# Nanobody mutations at the surface of an acyl carrier protein

The target was the acyl carrier protein of *Nitrosomonas marina*, a member of a family of small proteins that carry growing acyl chains between enzymes. The sequence used may represent a single domain.

Target sequence: MSANKVVKGILSEKLGVDRRSIRMESRIGDDLGADSLKYLEIIIALESGLDIRIEDADAEKVVTVRDLLDVVRNEVDLKRQAKAA

Starting nanobody (VHH, 124 residues): QVQLQESGGGLVQAGESLRLSCAASGGTSSIEIMGWFRQAPGKEREFVASIRRDGSTDYAMDFVKGRFTISRDNSKNTLYLQMNSLKPEDTAVYYCAAIVSAGGRRGGFGIFYWGQGTQVTVSS

Co-folded model of the target and the binder:
């Protein structure tokens, strides 16, 4: 399952928004309605669902869905590289 | 720089009670939300309960509602979790978390701080 699909699925589930309304430019707080606690739950769900670690410094820089996807893709890629070694 | 220190964990028998404490220090006036998470062996870390600065609370799933009570003493910057009628399935490392107002320019969700965790073990 692609990182894009997993990210949108978790955002839809945790925030109660239609997956089809989630755009790369959507702001996770202002546009999708996440508060800080919901965002922390989303981060934890992503870490578990993709078996990755998202650093606090990276998580705190996220504003849009694109930002989140970029962080997640980078960690997934690093995990794949480590596994192939 | 907020620092969180949990205490109050230990080994108890099923049916007993335990109160966890989390002392906050550093820039505590900026803390918007405090909460408890737990991680059982072989499971993912999960939300237990949270309390906002205004005293409003949230509890995860019905299985903790009615047995656990979150509270906060603002004068001491200390978060509590009263756990009653403990069951072996409550065995986990319990983590204190704080969400501090963001100073960042991207309009973030705040800065997350975690304690080191305190072990709760409930024997049958």
């Amino acid at each position: 399952m692609s990182a894009n699909k997993v990210v949108k699925g978790i955002l839809s589930e945790k925030l109660g928004v239609d997956r089809r309304s989630i755009r790369m430019e959507s702001r996770i707080g202002d546009d999708l309605g996440a508060d800080s606690l919901k965002y922390l739950e989303i981060i934890i769900a992503l870490e578990s669902g993709l078996d990755i670690r998202i650093e606090d410094a990276d998580a705190e820089k996220v504003v849009t869905v694109r930002d989140l996807l970029d962080v997640v893709r980078n960690e997934v890629d690093l995990k794949r590289q480590a596994k192939a070694a | 720089q907020v620092q969180l220190q949990e205490s109050g964990g230990g080994l108890v028998q099923a049916g007993e009670s335990l109160r966890l404490s989390c002392a906050a220090s550093g820039g505590t006036s900026s803390i918007e939300i405090m909460g408890w998470f737990r991680q059982a062996p072989g499971k993912e870390r999960e939300f237990v309960a949270s309390i906002r600065r205004d005293g409003s609370t949230d509890y995860a799933m019905d299985f903790v509602k009615g047995r656990f009570t979150i509270s906060r003493d603002n004068s001491k910057n200390t978060l509590y979790l009263q756990m009653n009628s403990l069951k072996p399935e409550d065995t986990a490392v319990y983590y204190c978390a704080a969400i501090v107002s963001a100073g960042g320019r991207r309009g973030g969700f705040g800065i997350f701080y975690w304690g080191q965790g305190t072990q709760v073990t409930v024997s049958s």

The site centered on the target's helical stretch from S36 to S48, with loop residues A34 and D35 on one side and the segment from D51 to V63 nearby. Residues are numbered sequentially along each chain rather than by an antibody convention.

All structures were computed, and every change in binding reported here reflects how a structure prediction model scored the variant's interface, not a measurement. Each trial placed one nanobody mutation on the template, meaning the best design up to that point, and was compared with it.

## CDR3 and the surface from S36 to V63

Trial 1 introduced G110N in CDR3, where the glycine lay in faint contact with target S36 and E60. The variant was a poorer predicted binder, and the starting design remained the template. No reliable pose was obtained. The loop may need glycine's small size or backbone freedom here, although this could not be confirmed.

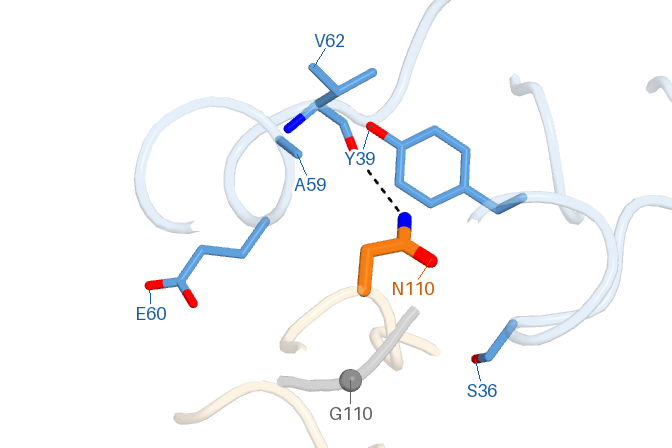
G110N beside target S36, Y39 and E60, with the old side chain in gray, the new one in orange and target residues in blue. In every panel, a dashed line is a polar contact in that particular model; a bond that most other predictions lack is treated as absent in the text.

In trial 2, F112W replaced a CDR3 phenylalanine that rested against target Y39 and L40. The mutation was expected to enhance affinity and was carried forward. Tryptophan kept those contacts, reached target I43 and A59, and hydrogen-bonded to D56, while nanobody R105 gained a salt bridge to target E60. An indole offers both a broad nonpolar face and an NH donor, which plausibly suited a hydrophobic patch bordered by an aspartate.

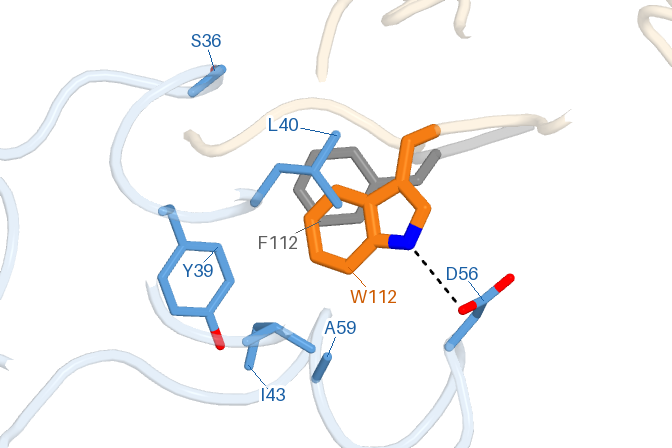
F112W with target Y39, L40, I43, D56 and A59.

Trial 3 tested A102S at a CDR3 position with no persistent target contact. Predicted binding was essentially unchanged, and the template was kept. Serine also stayed clear of the target, so its hydroxyl presumably had little to offer the interface.

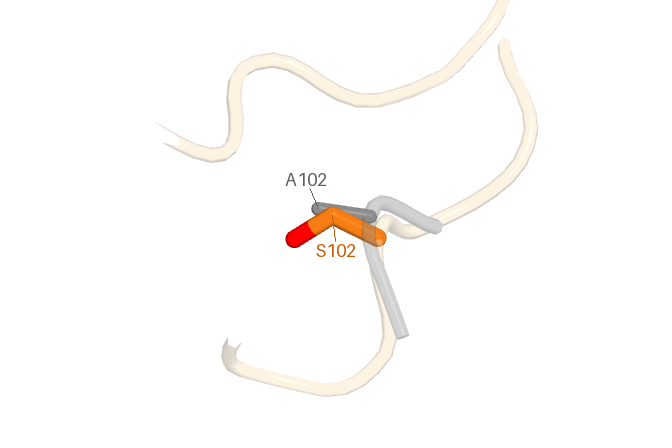
A102S, with no target residue near enough to be drawn.

F109W, in trial 4, enlarged a CDR3 ring that lay among target I28, G29, A34, D35, S36 and Y39. The variant was level with the template by the score and was not adopted. Tryptophan occupied much the same site, adding contact with target E60 and hydrogen bonds involving S36 and the V62 backbone, but nanobody W112 lost touch with target I43. Either aromatic ring appeared adequate for this site.

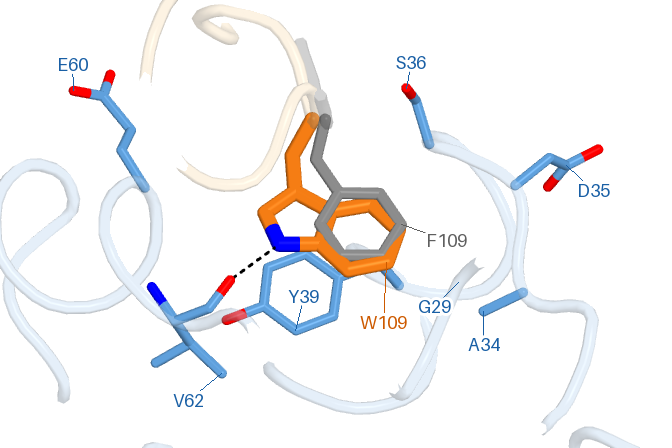
F109W among target G29, A34, D35, S36, Y39, E60 and V62.

Trial 5 made W112L, removing the indole that contacted target Y39, L40, I43 and A59 and bonded to D56. This was a far poorer predicted binder, and tryptophan was retained. The model could not place the nanobody with confidence. Leucine lacks both the flat ring and the donor, but without a dependable pose the cause of the drop remained uncertain.

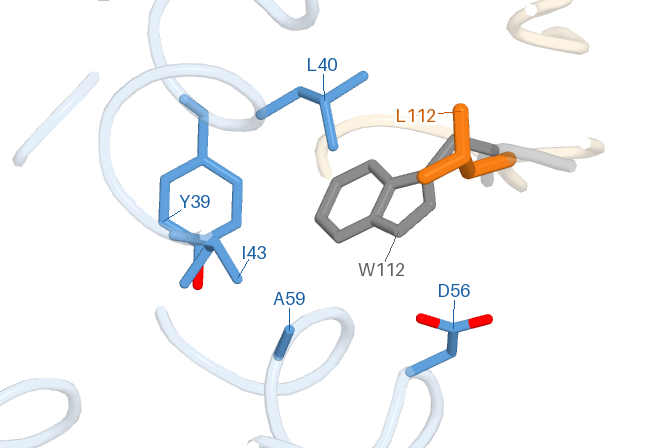
W112L near target Y39, L40, I43, D56 and A59.

In trial 6, I99V shortened a CDR3 side chain that touched target S36 and L37. It was inferior by the score and was set aside. Valine reached only S36, and nanobody W112 lost its contact with target I43 and its bond to D56. The extra methyl group of isoleucine probably helped to cover L37 and seat the loop.

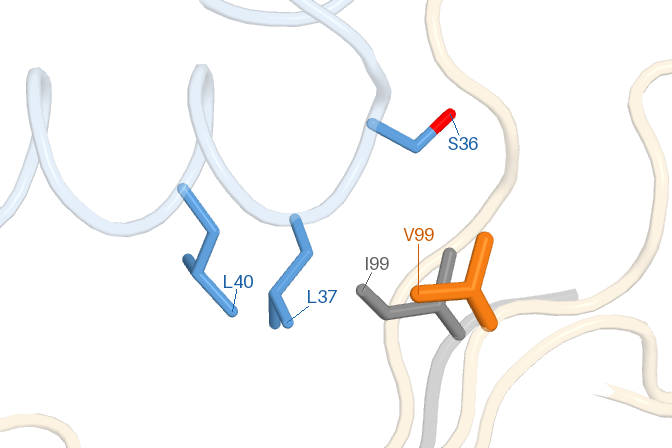
I99V with target S36, L37 and L40.

Trial 7 applied G107W to a CDR3 glycine that grazed target V62 and V63. The mutation was expected to reduce affinity, so the template stood. The new ring lay against V63, but the bridge from nanobody R105 to target E60 and the bond from W112 to target D56 both disappeared. Accommodating so much bulk may have shifted the loop away from these acidic partners.

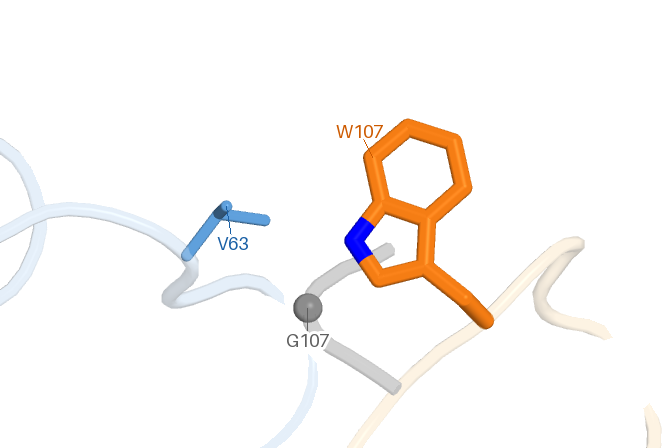
G107W next to target V63, with the old binder superimposed on the new pose.

Trial 8 introduced F109E, putting a carboxylate in place of the ring that spanned target I28, G29, A34 to S36, and Y39. The variant was far inferior by the score and was discarded. It yielded no trustworthy pose. The loss of aromatic packing was a likely cause, perhaps compounded by placing negative charge near target D35.

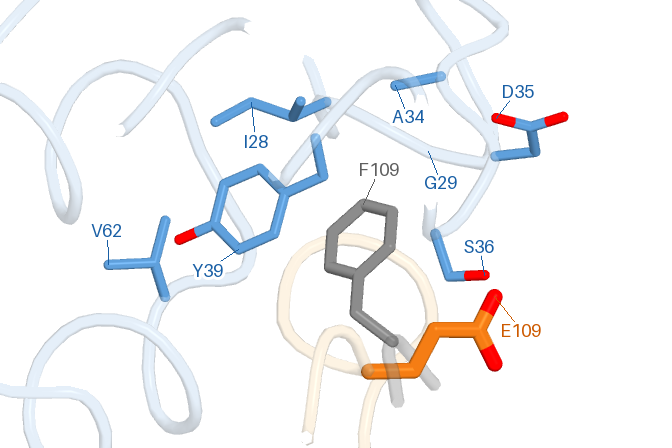
F109E with target I28, G29, A34, D35, S36, Y39 and V62.

## CDR2 beside L37

In trial 9, S50Y altered a CDR2 serine that only brushed target L37. The result was a poorer predicted binder, and serine was kept. Tyrosine made fuller contact with L37, but nanobody framework residue F47 separated from target L37 and E41, and R105 lost its bridge to target E60. The ring seemed to win its own contact by displacing others.

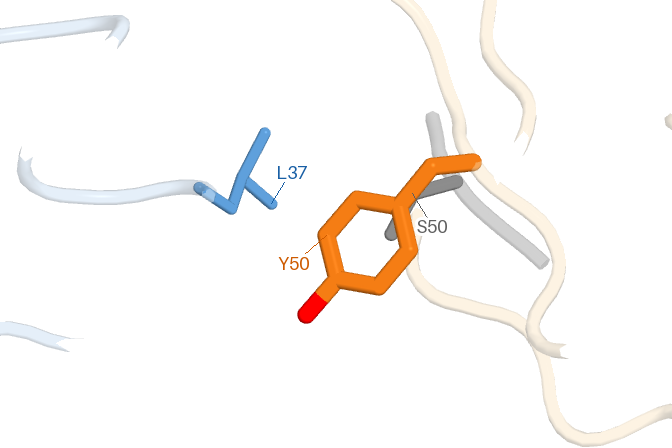
S50Y beside target L37.

Trial 10 placed a smaller polar residue, S50N, at the same lightly touching position. Affinity was expected to fall, and the template did not change. Asparagine pressed against target L37, while nanobody I99 lost that residue and the bridge between R105 and target E60 was again absent. Even a modest increase in size apparently disturbed the fit around L37.

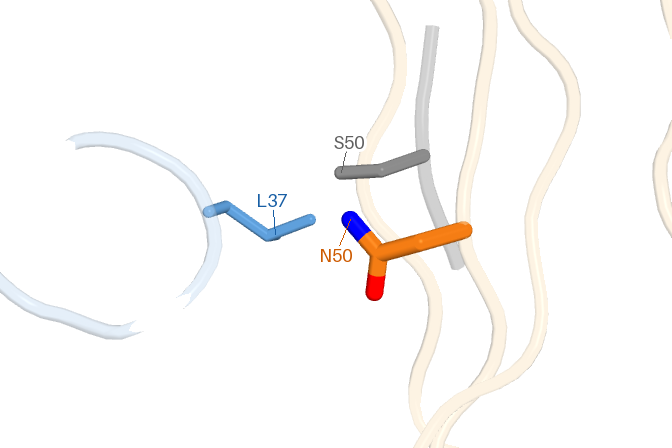
S50N beside target L37.

## CDR3 along Y39 and E60

Trial 11 made F109S, exchanging the ring that lay between target I28, D35 and Y39 for a small, uncharged side chain. The predicted loss of affinity was large, and the mutation was dropped. No dependable pose emerged. Since serine and glutamate both fared badly while tryptophan was tolerated, the missing aromatic bulk explained the pattern better than charge alone.

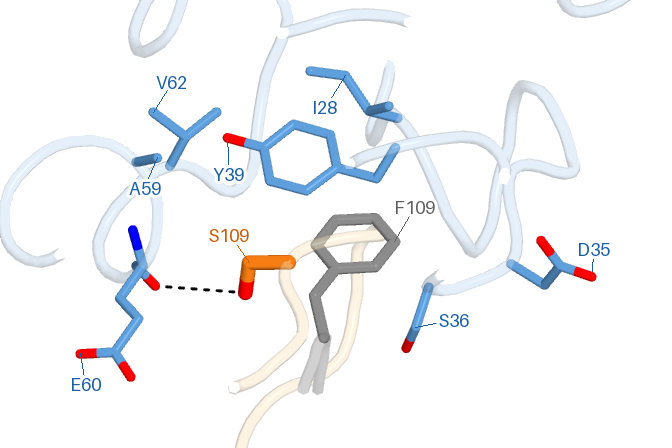
F109S with target I28, D35, S36, Y39, E60 and V62.

R106P, in trial 12, changed a CDR3 arginine that had no lasting contact with the target. The variant was superior by the score and became the template. Proline made only glancing contact with target E60, K61 and V63, seemingly too little to explain the gain. Its ring restricts the backbone and may have favored a loop shape suited to binding.

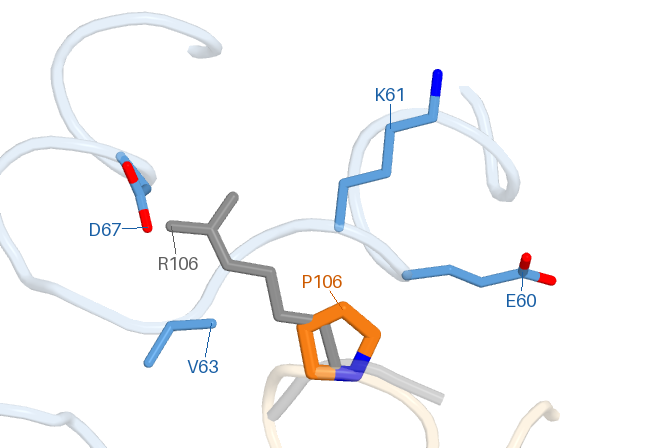
R106P near target E60, K61, V63 and D67.

Trial 13 tested W112Y, replacing the indole that covered target Y39, L40, I43 and A59 and bonded to D56. The variant was a poorer predicted binder and was not retained. Tyrosine kept Y39 and L40 and hydrogen-bonded to the S36 backbone, but no longer engaged I43, A59 or D56. Nanobody R45 gained contact with target I44, whereas R105 lost its bridge to target E60. A ring with a donor was apparently not enough to reproduce tryptophan's fit.

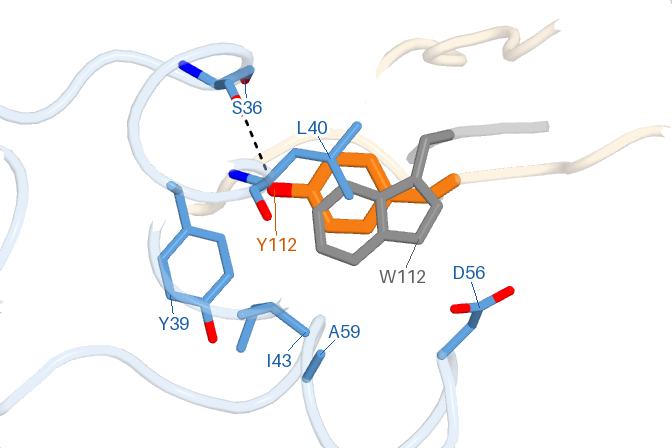
W112Y with target S36, Y39, L40, I43, D56 and A59.

## CDR1 and CDR2 around L37

In trial 14, I33A trimmed a CDR1 isoleucine that was in marginal contact with target L37. This gave a better predicted binder, which was taken as the new template. Despite being smaller, alanine sat more firmly against L37, suggesting that the shorter side chain allowed a closer approach. Elsewhere, nanobody F47 lost contact with L37, and framework E44 left target S48 for the like-charged E47 and D51. Those shifts did not obviously account for the improvement.

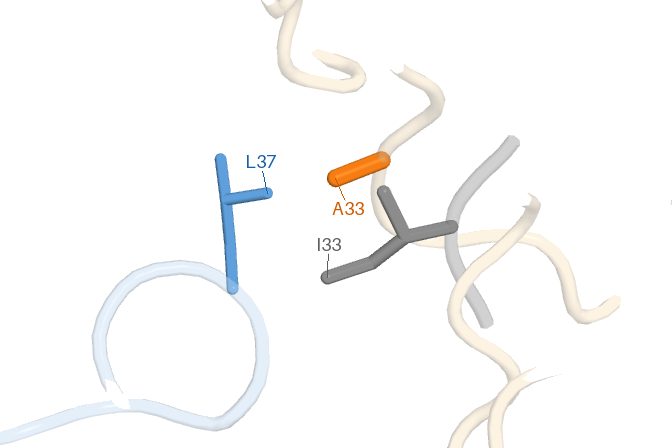
I33A beside target L37.

Trial 15 introduced S50F. In this template the serine touched target L37 and hydrogen-bonded to E41. The mutation was expected to reduce affinity greatly and was rejected. Phenylalanine contacted L37 and L40 but could not keep the E41 bond. Nanobody E44 moved back toward target S48, and R105 gained a bond to the backbone of target E60. As with tyrosine and asparagine, the likeliest problem was a side chain too large for the space, here with the added loss of a polar partner for E41.

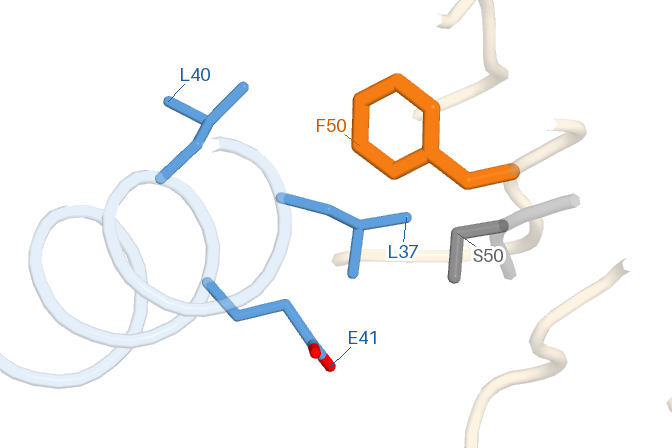
S50F with target L37, L40 and E41.

## The L40 patch and the D35 edge

Trial 16 made W112V, at which point the tryptophan lay against target Y39, L40, D56 and A59 and still bonded to D56. The variant was comparable to the template by the score, and tryptophan stayed. Valine touched only L40, and nanobody W114 lost its own hydrogen bond to target D56. The contacts did not explain why valine was tolerated when leucine had not been. The template had since acquired R106P/I33A, which may have lessened its dependence on the indole.

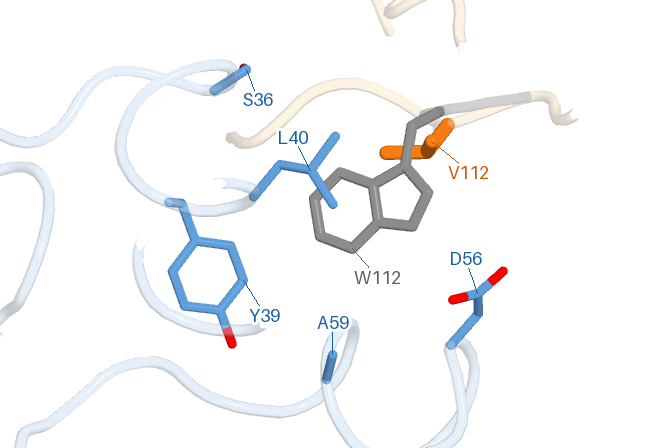
W112V with target S36, Y39, L40, D56 and A59.

In trial 17, R52Q neutralized a CDR2 arginine that formed a salt bridge with target D35 and rested on L37. It was inferior by the score, so arginine was kept. Glutamine preserved the L37 contact and hydrogen-bonded to D35. Because the same partners were engaged, the missing positive charge was the most likely reason for the decline.

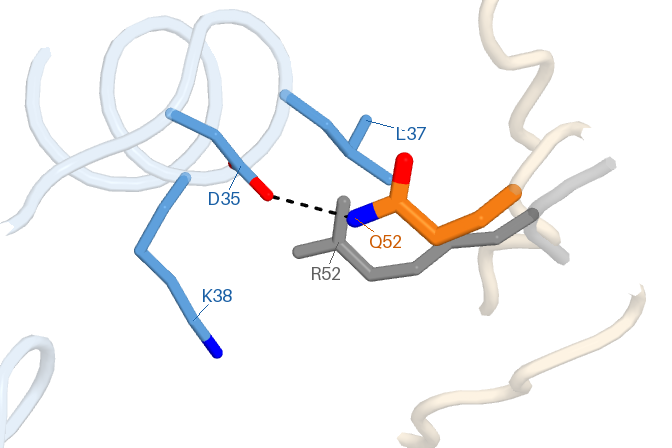
R52Q with target D35, L37 and K38.

Trial 18 tested W112M, putting a flexible side chain in place of the ring that contacted target Y39, L40, D56 and A59. The variant was a poorer predicted binder and was not carried forward. Methionine touched only L40, and the bridge from nanobody R105 to target E60 was lost. Valine had the same limited reach without a penalty, so the lost bridge may have mattered more than the reduced packing.

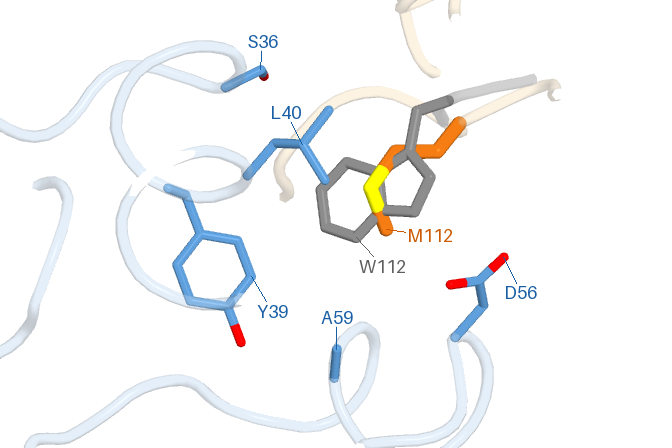
W112M with target S36, Y39, L40, D56 and A59.

## The whole interface

The best design overall carried I33A/R106P/F112W and was a far better predicted binder than the starting nanobody, with a confidently modelled interface.

Final sequence: QVQLQESGGGLVQAGESLRLSCAASGGTSSIEAMGWFRQAPGKEREFVASIRRDGSTDYAMDFVKGRFTISRDNSKNTLYLQMNSLKPEDTAVYYCAAIVSAGGRPGGFGIWYWGQGTQVTVSS

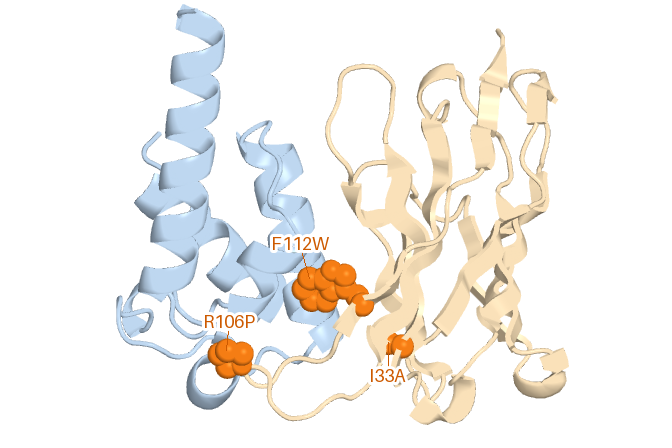
The whole final complex, with the target in pale blue, the nanobody in pale orange and the side chains that differ from the start as orange spheres.

The predictions favored nonpolar cover over target L37, Y39, L40 and I44, together with polar partners for the surrounding acidic residues. Nanobody position 109 needed an aromatic ring, either phenylalanine or tryptophan, for the site formed by target I28, G29, A34 to S36, and Y39. At position 112, tryptophan combined packing on target Y39 and L40 with a bond to D56. Valine matched it in a later template, whereas phenylalanine, tyrosine, methionine and leucine fell short where they were tried. Framework F37 and W114 covered target L40 and I44, but were never varied.

Around target L37, the predictions preferred small nanobody residues, alanine at 33 and serine at 50, with isoleucine rather than valine at 99. Arginine was favored at 52, opposite target D35. The bridge from nanobody R105 to target E60 was lost in several poorer variants and appeared worth preserving, although R105 itself was not tested. Within CDR3, proline was favored at 106, and glycine did better than the replacements tried at 107 and 110.

The changes to avoid, by these predictions, were a small or acidic residue at 109, loss of the charge at 52, and extra bulk at 50, 107 or 110. At 50 and 107, larger side chains made closer contact with the target yet lowered predicted binding, probably by unsettling contacts that were already in place.